Side-chain chemistry at a nanobody interface with an XRE family antidote protein

A protein surface that mixes charged side chains, aliphatic groups and exposed backbone poses a chemical problem: a binder must displace water from it while compensating for the hydrogen bonds that water supplied. The site considered here was such a surface, formed by helices and adjoining loops of the XRE family plasmid maintenance system antidote protein from Dyadobacter.

Target sequence: MDALTKLKLTAVPDTEWVKDAEYRQENRYWLRVSGTIALAVLRTLREKGITQREFAGLMGCSPQYISKIVKGSENLTLETICKMEKVLQIKLIETPFSHLHDEKHSSQAGQ

Starting nanobody: EVQLVESGGGLVKPGGSLRLSCAASGFTVRISTIAWFRQAPGKEREFVSAIIGEDEINYVDSVKGRFTISRDNAKNSLYLQMNSLRAEDTAVYYCAAIAPSYGRSRFSMYWGQGTLVTVSS

Predicted complex (target, then binder):
Amino acid sequence: MDALTKLKLTAVPDTEWVKDAEYRQENRYWLRVSGTIALAVLRTLREKGITQREFAGLMGCSPQYISKIVKGSENLTLETICKMEKVLQIKLIETPFSHLHDEKHSSQAGQ
Amino acid sequence: EVQLVESGGGLVKPGGSLRLSCAASGFTVRISTIAWFRQAPGKEREFVSAIIGEDEINYVDSVKGRFTISRDNAKNSLYLQMNSLRAEDTAVYYCAAIAPSYGRSRFSMYWGQGTLVTVSS
């Protein structure tokens, strides 16, 4: 077996892009949700005329973190999602029971 | 109709203080995201401080310890106390809010006209 044939049989693909593809496939179920949230955030920023840097200020975080969020690849915490909803005054997530809350005499501050 | 009207800008020496006011009408500041931004000549508008929800407050690092944001729900007003002013604080200061749209339940971003702060010897 010559060296060229041996090299072809043992050639390893670029492991970084292969690992990234495998990660995205394994995590597609929540990455799709993160991507949907990112699209909603981007649309809202455009509608309100807010830059990503300005949004980072309102959120109290770095512009780099906002960039990761809007790329749709961040595994967002519920705390972060709820804060974005509060800052932008929008809804980003709902559960099957989100409509059970009664707003009769409760303040919007949610005591 | 939503309006934000800033006041309190002026000329002050370095190390001095100013208090900016923003009178809001057409929405309730208590339940809104309200903020101060500033724009220096030739620069992009930048975030200064915000009150989010009931009591969460954020500041840009360059003003921490020198500026204090507050709100008066009874007067439906937002304030920015600026102490230890520096030349680099010179800018037009804008009050901003994310509040209900005029005649609709949607939320929009609203801006005041701005008030000029000049810090100069």
């Amino acid at each position: 077996m010559d060296a060229l044939t041996k090299l072809k049989l043992t050639a390893v693909p670029d492991t970084e892009w292969v690992k990234d593809a495998e990660y995205r496939q394994e995590n597609r179920y929540w990455l799709r949700v993160s991507g949907t949230i990112a699209l909603a955030v981007l649309r809202t920023l455009r509608e309100k005329g807010i830059t990503q840097r300005e949004f980072a200020g309102l959120m109290g975080c770095s512009p780099q973190y906002i960039s990761k969020i809007v790329k749709g690849s961040e595994n967002l915490t519920l705390e972060t999602i709820c804060k974005m909803e509060k800052v932008l005054q929008i809804k980003l997530i709902e559960t099957p029971f989100s409509h059970l809350h009664d707003e009769k005499h409760s303040s919007q501050a949610g005591q | 109709e939503v309006q934000l009207v800033e006041s309190g800008g002026g000329l002050v020496k370095p190390g001095g203080s100013l208090r900016l006011s923003c009178a809001a009408s057409g929405f309730t500041v208590r339940i809104s995201t309200i903020a101060w931004f500033r724009q220096a000549p030739g620069k992009e508008r930048e975030f200064v401080s915000a009150i989010i929800g009931e009591d969460e407050i954020n500041y840009v690092d360059s003003v921490k310890g020198r500026f204090t944001i507050s709100r008066d729900n009874a007067k439906n007003s937002l304030y920015l106390q600026m102490n230890s002013l520096r030349a680099e604080d010179t800018a037009v200061y804008y009050c901003a809010a994310i509040a209900p749209s005029y005649g609709r339940s949607r939320f929009s971003m609203y801006w005041g006209q701005g008030t000029l702060v000049t810090v100069s010897s």

All structures and outcomes were computed rather than measured, with each mutation judged by how a structure prediction model scored the interface. Every variant was built from, and compared with, the best design so far, called the template. Residues are numbered sequentially along each chain, without an antibody numbering scheme.

1. The mutation I98->E replaced a CDR3 isoleucine that lay against K48, L88 and Q89 of the target. The variant was far inferior by the score. It could not be placed on the target with confidence, so its contacts were unknown. Although a lysine was nearby, stripping water from a carboxylate in this partly nonpolar niche probably cost more than charge pairing could repay.

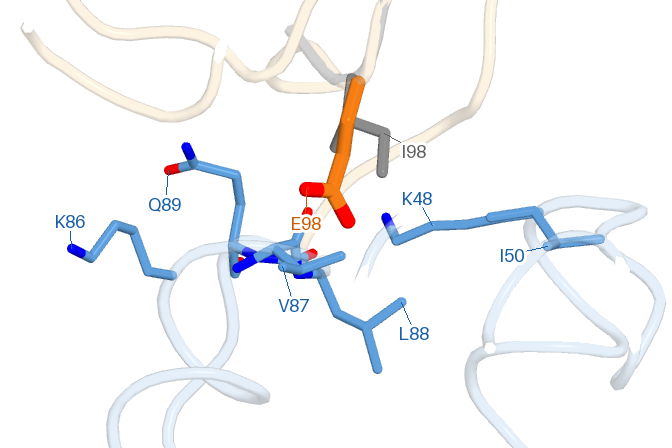
I98->E overlaid on the template's pose, with the old side chain in gray, the new one in orange and target residues, including K48, L88 and Q89, in blue. Here and below, any dashes link polar atoms that lie close in one sampled model; only those that persist from model to model count as bonds in the text.

2. In the binder's CDR2, E54->W changed a residue with no steady target contact, while M109->Q in CDR3 replaced a methionine resting on target K48 and I50. By the score, this pair was also far inferior, and no reliable pose emerged. A polar amide may have been a poor substitute for methionine beside I50, but the bulky tryptophan could also have been responsible.

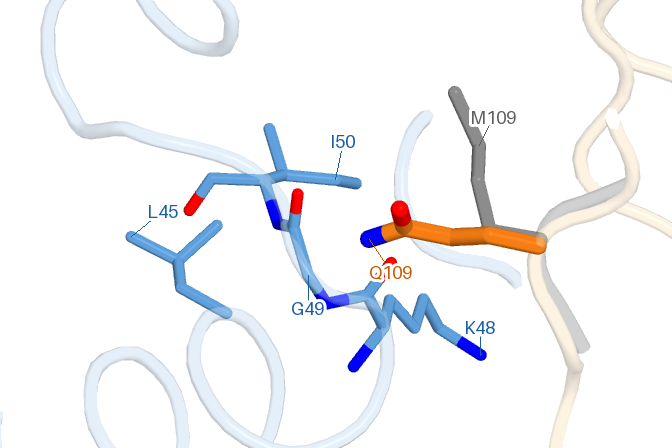
M109->Q overlaid on the template's pose, beside target L45, K48, G49 and I50.

3. F107->A removed a CDR3 aromatic ring from a residue that leaned on target Q89 and hydrogen-bonded through its backbone to target K48. The result was far superior by the score and became the template. Alanine kept the backbone bond without the Q89 packing, and binder T33 gained contact with target V87. The ring may have prevented the rest of the nanobody from settling closely.

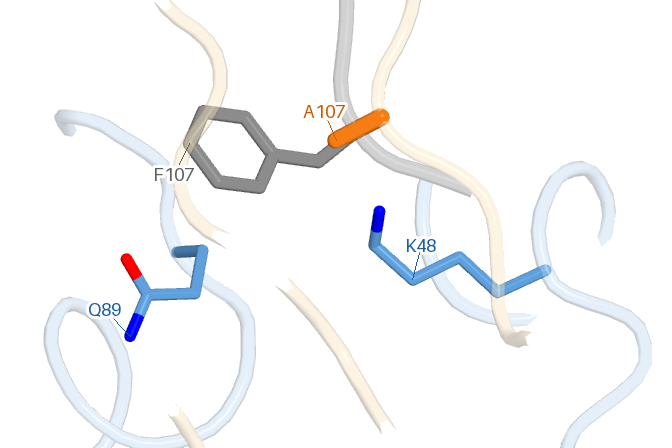
F107->A with target K48 and Q89.

4. T33->Q in CDR1 was combined with G53->Q in CDR2. The threonine hydrogen-bonded to the backbone of target K86 and V87 and packed against V87, whereas the glycine only grazed K86. This variant proved far inferior by the score, with no dependable binding geometry. Either glutamine might have been too long for so close an approach to the end of the target helix.

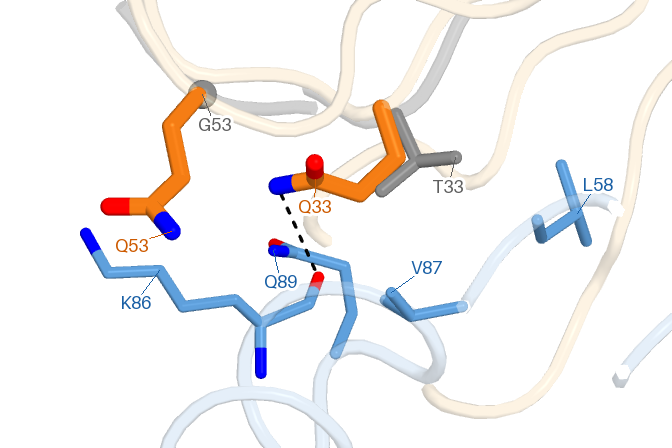
T33->Q and G53->Q near target L58, K86, V87 and Q89.

5. The CDR3 mutations S101->Q and A107->Y came together. The serine brushed Q108 and Q111 in the target's tail, and the alanine bonded through its backbone to target K48. The score rated the combination far inferior, and its placement was uncertain. Crowding by a restored aromatic ring would agree with variant 3, although the glutamine's effect was not separated.

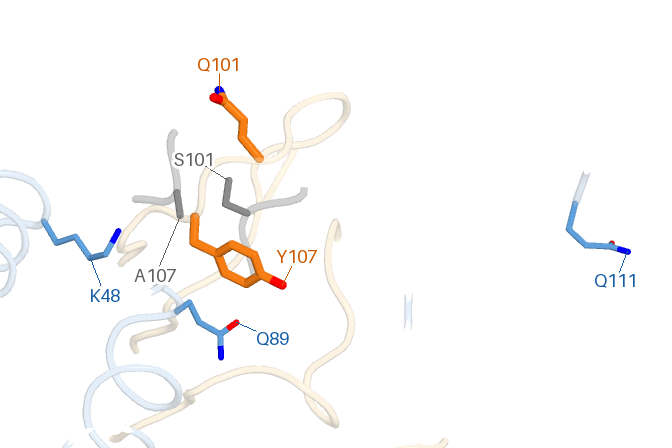
A107->Y and S101->Q with target K48, Q89 and Q111.

6. T33->S deleted a methyl group from the binder threonine that touched target V87 and bonded to the backbone of K86 and V87. Serine was inferior by the score. It made the same contacts, which therefore did not explain the difference. Threonine's branched side chain may have filled the space more fully or held its hydroxyl in a steadier orientation.

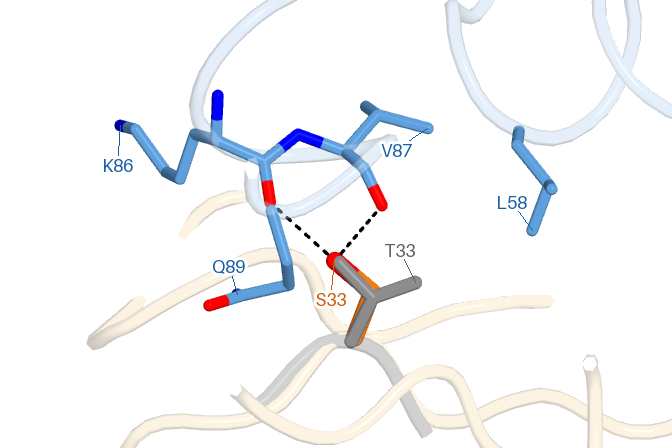
T33->S among target L58, K86, V87 and Q89.

7. At the neighboring CDR1 position, S32->T added a methyl group to a residue in only glancing contact with target Q89. The variant scored as inferior to the template. Threonine remained at the margin, but the backbone hydrogen bond from binder I31 to Q89 disappeared. The added branch probably shifted the loop, illustrating how a mutation can act through an adjacent residue.

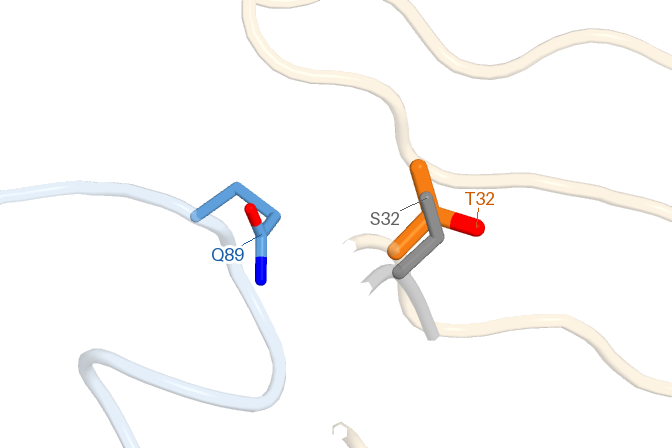
S32->T beside target Q89.

8. N58->S in CDR2 was paired with R106->Y in CDR3. The asparagine hydrogen-bonded to the backbone of target L58 and lay against G60, while the arginine formed a salt bridge with target E47. Together the mutations were far inferior by the score and left no trustworthy pose. Serine may have been too short to reach the backbone, and tyrosine lacked the positive charge, so either loss could have mattered.

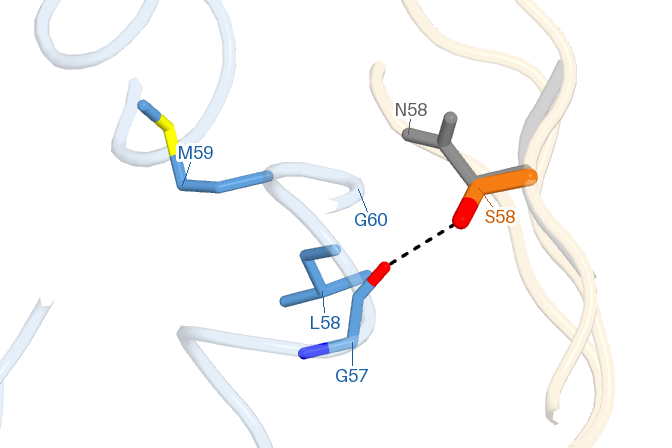
N58->S with target G57, L58, M59 and G60.

9. N58->W alone replaced the same binder asparagine, the partner of target L58 and G60. Tryptophan was far inferior by the score, and the complex could not be modelled confidently. Considered with variant 8, this suggested a need for a polar group of particular reach, since a large indole would struggle to reproduce the amide's fit against the target backbone.

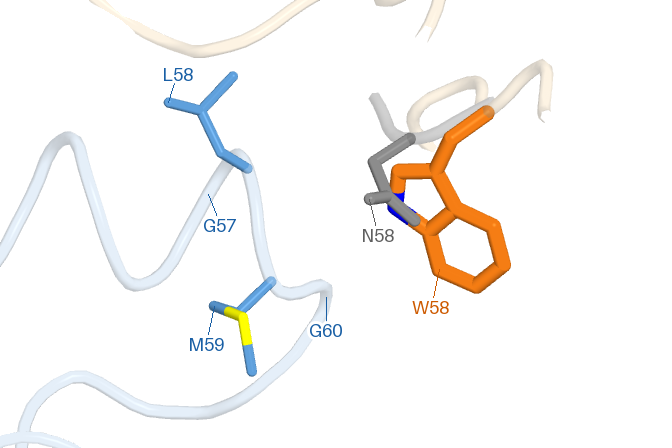
N58->W beside the target segment from G57 to G60.

10. A107->N put an amide on the CDR3 residue whose backbone bonded to target K48. The outcome was inferior by the score. Asparagine made no consistent target contact, and framework R45 of the binder lost its hydrogen bond to the backbone of target G49. Even a medium-sized side chain at position 107 seemed enough to disturb the seating of the nanobody.

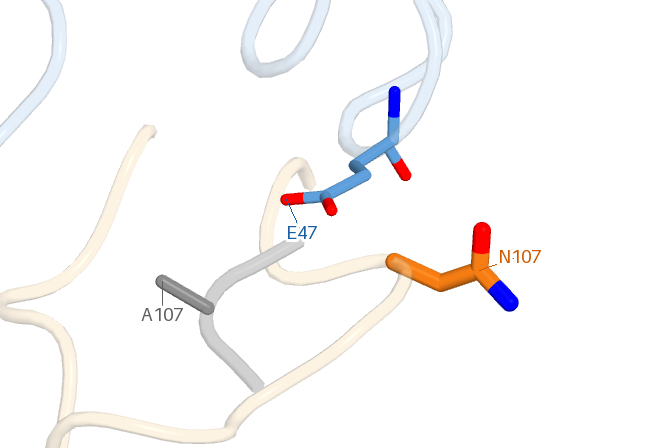
A107->N near target E47, with the template overlaid on the variant's pose.

11. A50->V in CDR2 accompanied Y102->F in CDR3. Both original residues made only faint contact, the alanine with target L58 and the tyrosine with target Q111. This variant was superior by the score, and both mutations entered the template. Valine packed against L58, while phenylalanine had no stable partner. Better burial of the leucine was the likelier explanation, though neither mutation was tested alone.

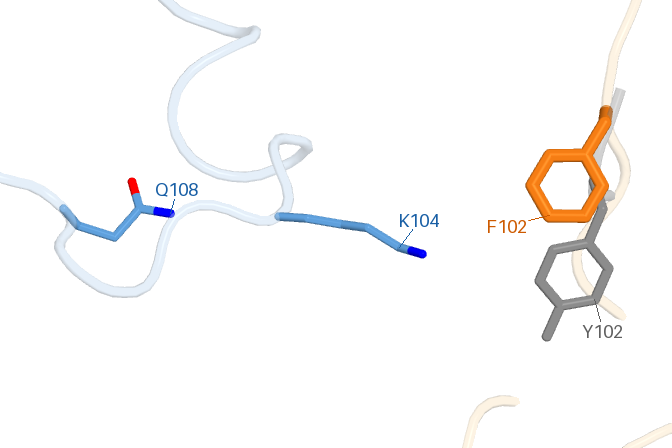
Y102->F with target K104 and Q108.

12. A35->I in CDR1 and P100->R in CDR3 enlarged residues that scarcely reached target L58 and Q89, respectively. The score ranked the pair superior, making this the new template. Isoleucine packed against L58, which binder F37 ceased to do. Arginine lay along Q89 and hydrogen-bonded to its side chain and backbone. Both the nonpolar packing and the polar bonds suited their partners, and either or both could have supplied the gain.

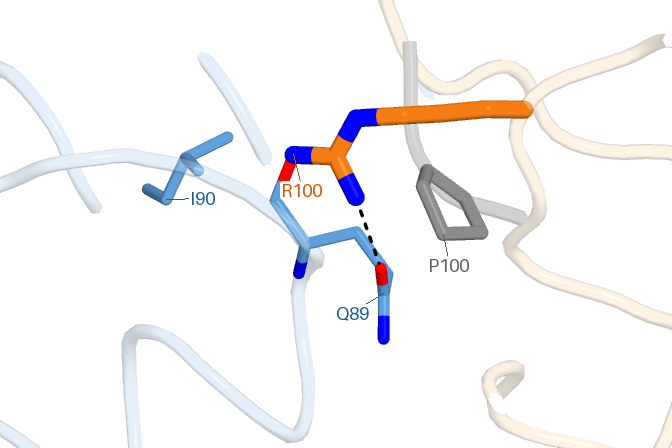
P100->R beside target Q89 and I90.

13. T33->R and I52->D introduced charges beside target K86 and V87, where the CDR1 threonine bonded to the backbone and the CDR2 isoleucine provided packing. The variant was far inferior by the score. Arginine bonded to and rested on V87 but lost the K86 bond, and aspartate hardly reached K86. Binder E54 gained a salt bridge to that lysine, yet binder I98 left target L88, and binder I31 and R100 each lost hydrogen bonding to target Q89. The new charge pair apparently could not offset a poorer overall fit.

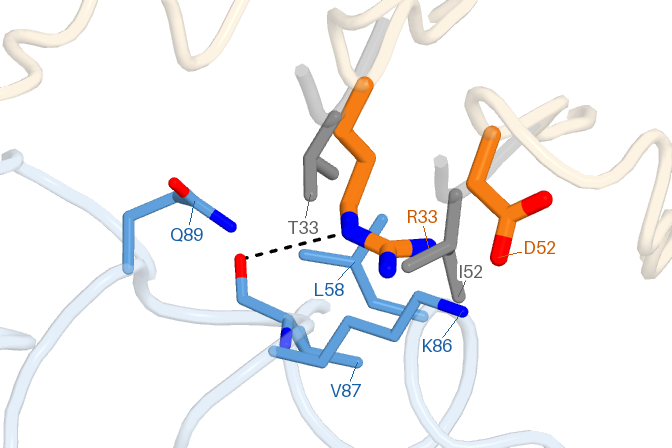
T33->R and I52->D with target L58, K86, V87 and Q89.

14. A107->S and S108->Y altered adjacent CDR3 residues. In this template the alanine touched target Q89 as well as bonding to K48, which the serine at 108 only skimmed. The variant was essentially equivalent by the score, so the template was retained. S107 kept alanine's contacts and added hydrogen bonds to K48 and the backbone of target L88 and Q89, while Y108 stayed peripheral. The new bonds may merely have replaced bonds to water, or the mutations may have offset one another.

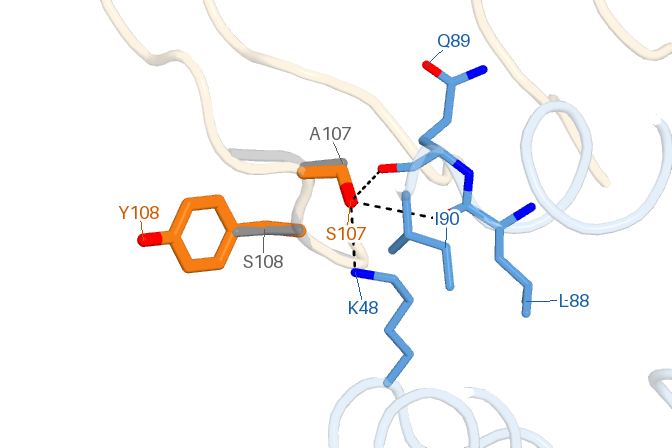
A107->S and S108->Y near target K48, L88, Q89 and I90.

15. I52->V shortened the binder side chain covering target K86 and V87, and I98->T changed the one nestled among target K48, I50, L88 and Q89. By the score, the result was far inferior. Valine preserved its contacts, but threonine lost I50 and L88. Hydrogen bonds also vanished between binder T33 and V87, binder I31 and Q89, and binder R100 and the Q89 backbone. This pattern pointed toward the smaller, more polar residue at 98, without clearing the valine.

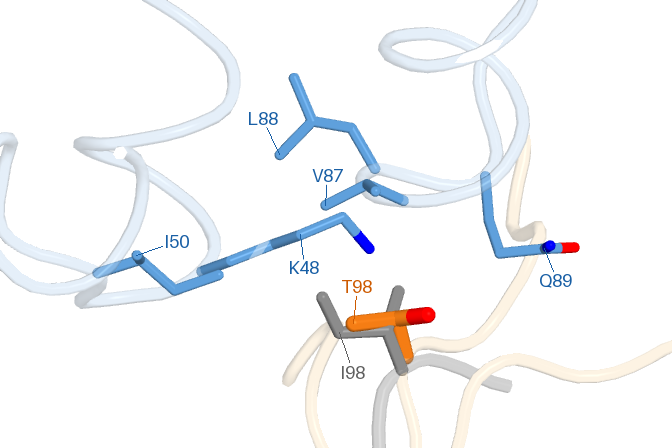
I98->T among target K48, I50, V87, L88 and Q89.

16. I98->S was combined with R106->H in CDR3. The isoleucine contacted target K48, I50, L88 and Q89, while the arginine by now only brushed target E47. These mutations were far inferior by the score. Serine hydrogen-bonded to K48 and touched Q89 but gave up I50 and L88, and histidine found no regular partner. Binder I31 and R100 lost bonds to Q89, as did binder T33 to target V87. As in variants 1 and 15, loss of hydrophobic bulk at 98 was a plausible cause, although histidine may have contributed.

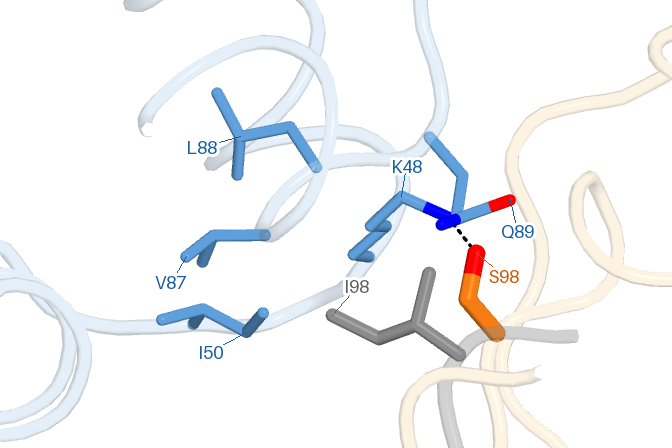
I98->S among target K48, I50, V87, L88 and Q89.

The best design overall was variant 12, which carried A35->I, A50->V, P100->R, Y102->F and F107->A. It was far superior to the starting nanobody by the score, and its interface was predicted with confidence.

Final sequence: EVQLVESGGGLVKPGGSLRLSCAASGFTVRISTIIWFRQAPGKEREFVSVIIGEDEINYVDSVKGRFTISRDNAKNSLYLQMNSLRAEDTAVYYCAAIARSFGRSRASMYWGQGTLVTVSS

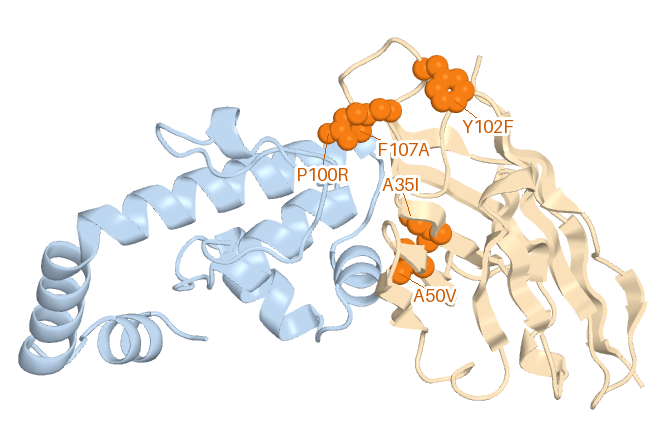
The whole final complex, with the target in pale blue, the binder in pale orange and the side chains that differ from the start as orange spheres.

For this target, the predictions favored a binder that covered the exposed aliphatic groups with nonpolar side chains. Binder I98 sat among target K48, I50, L88 and Q89, with binder M109 alongside. Binder I35, F47 and V50 gathered around target L58, and binder I52 covered target K86 and V87. The evidence was firmest at position 98, where a mutation was tested alone.

Around this packing, the predictions favored polar groups sized to reach the target backbone: threonine at binder position 33 for K86 and V87, and asparagine at binder position 58 for L58. The preferred design also engaged target Q89 through R100 and the backbone of I31, and paired binder R45 and D55 with target E54 and K86, respectively. Binder position 107 fared best with a small residue, alanine or possibly serine, whose backbone could bond to target K48.

The changes to avoid, according to the predictions, were charged or small polar residues at binder position 98, larger side chains at 107, branching at 32, and replacement of T33 or N58. Extra hydrogen bonds or salt bridges did not ensure a higher rank, particularly when nonpolar packing was lost at the same time.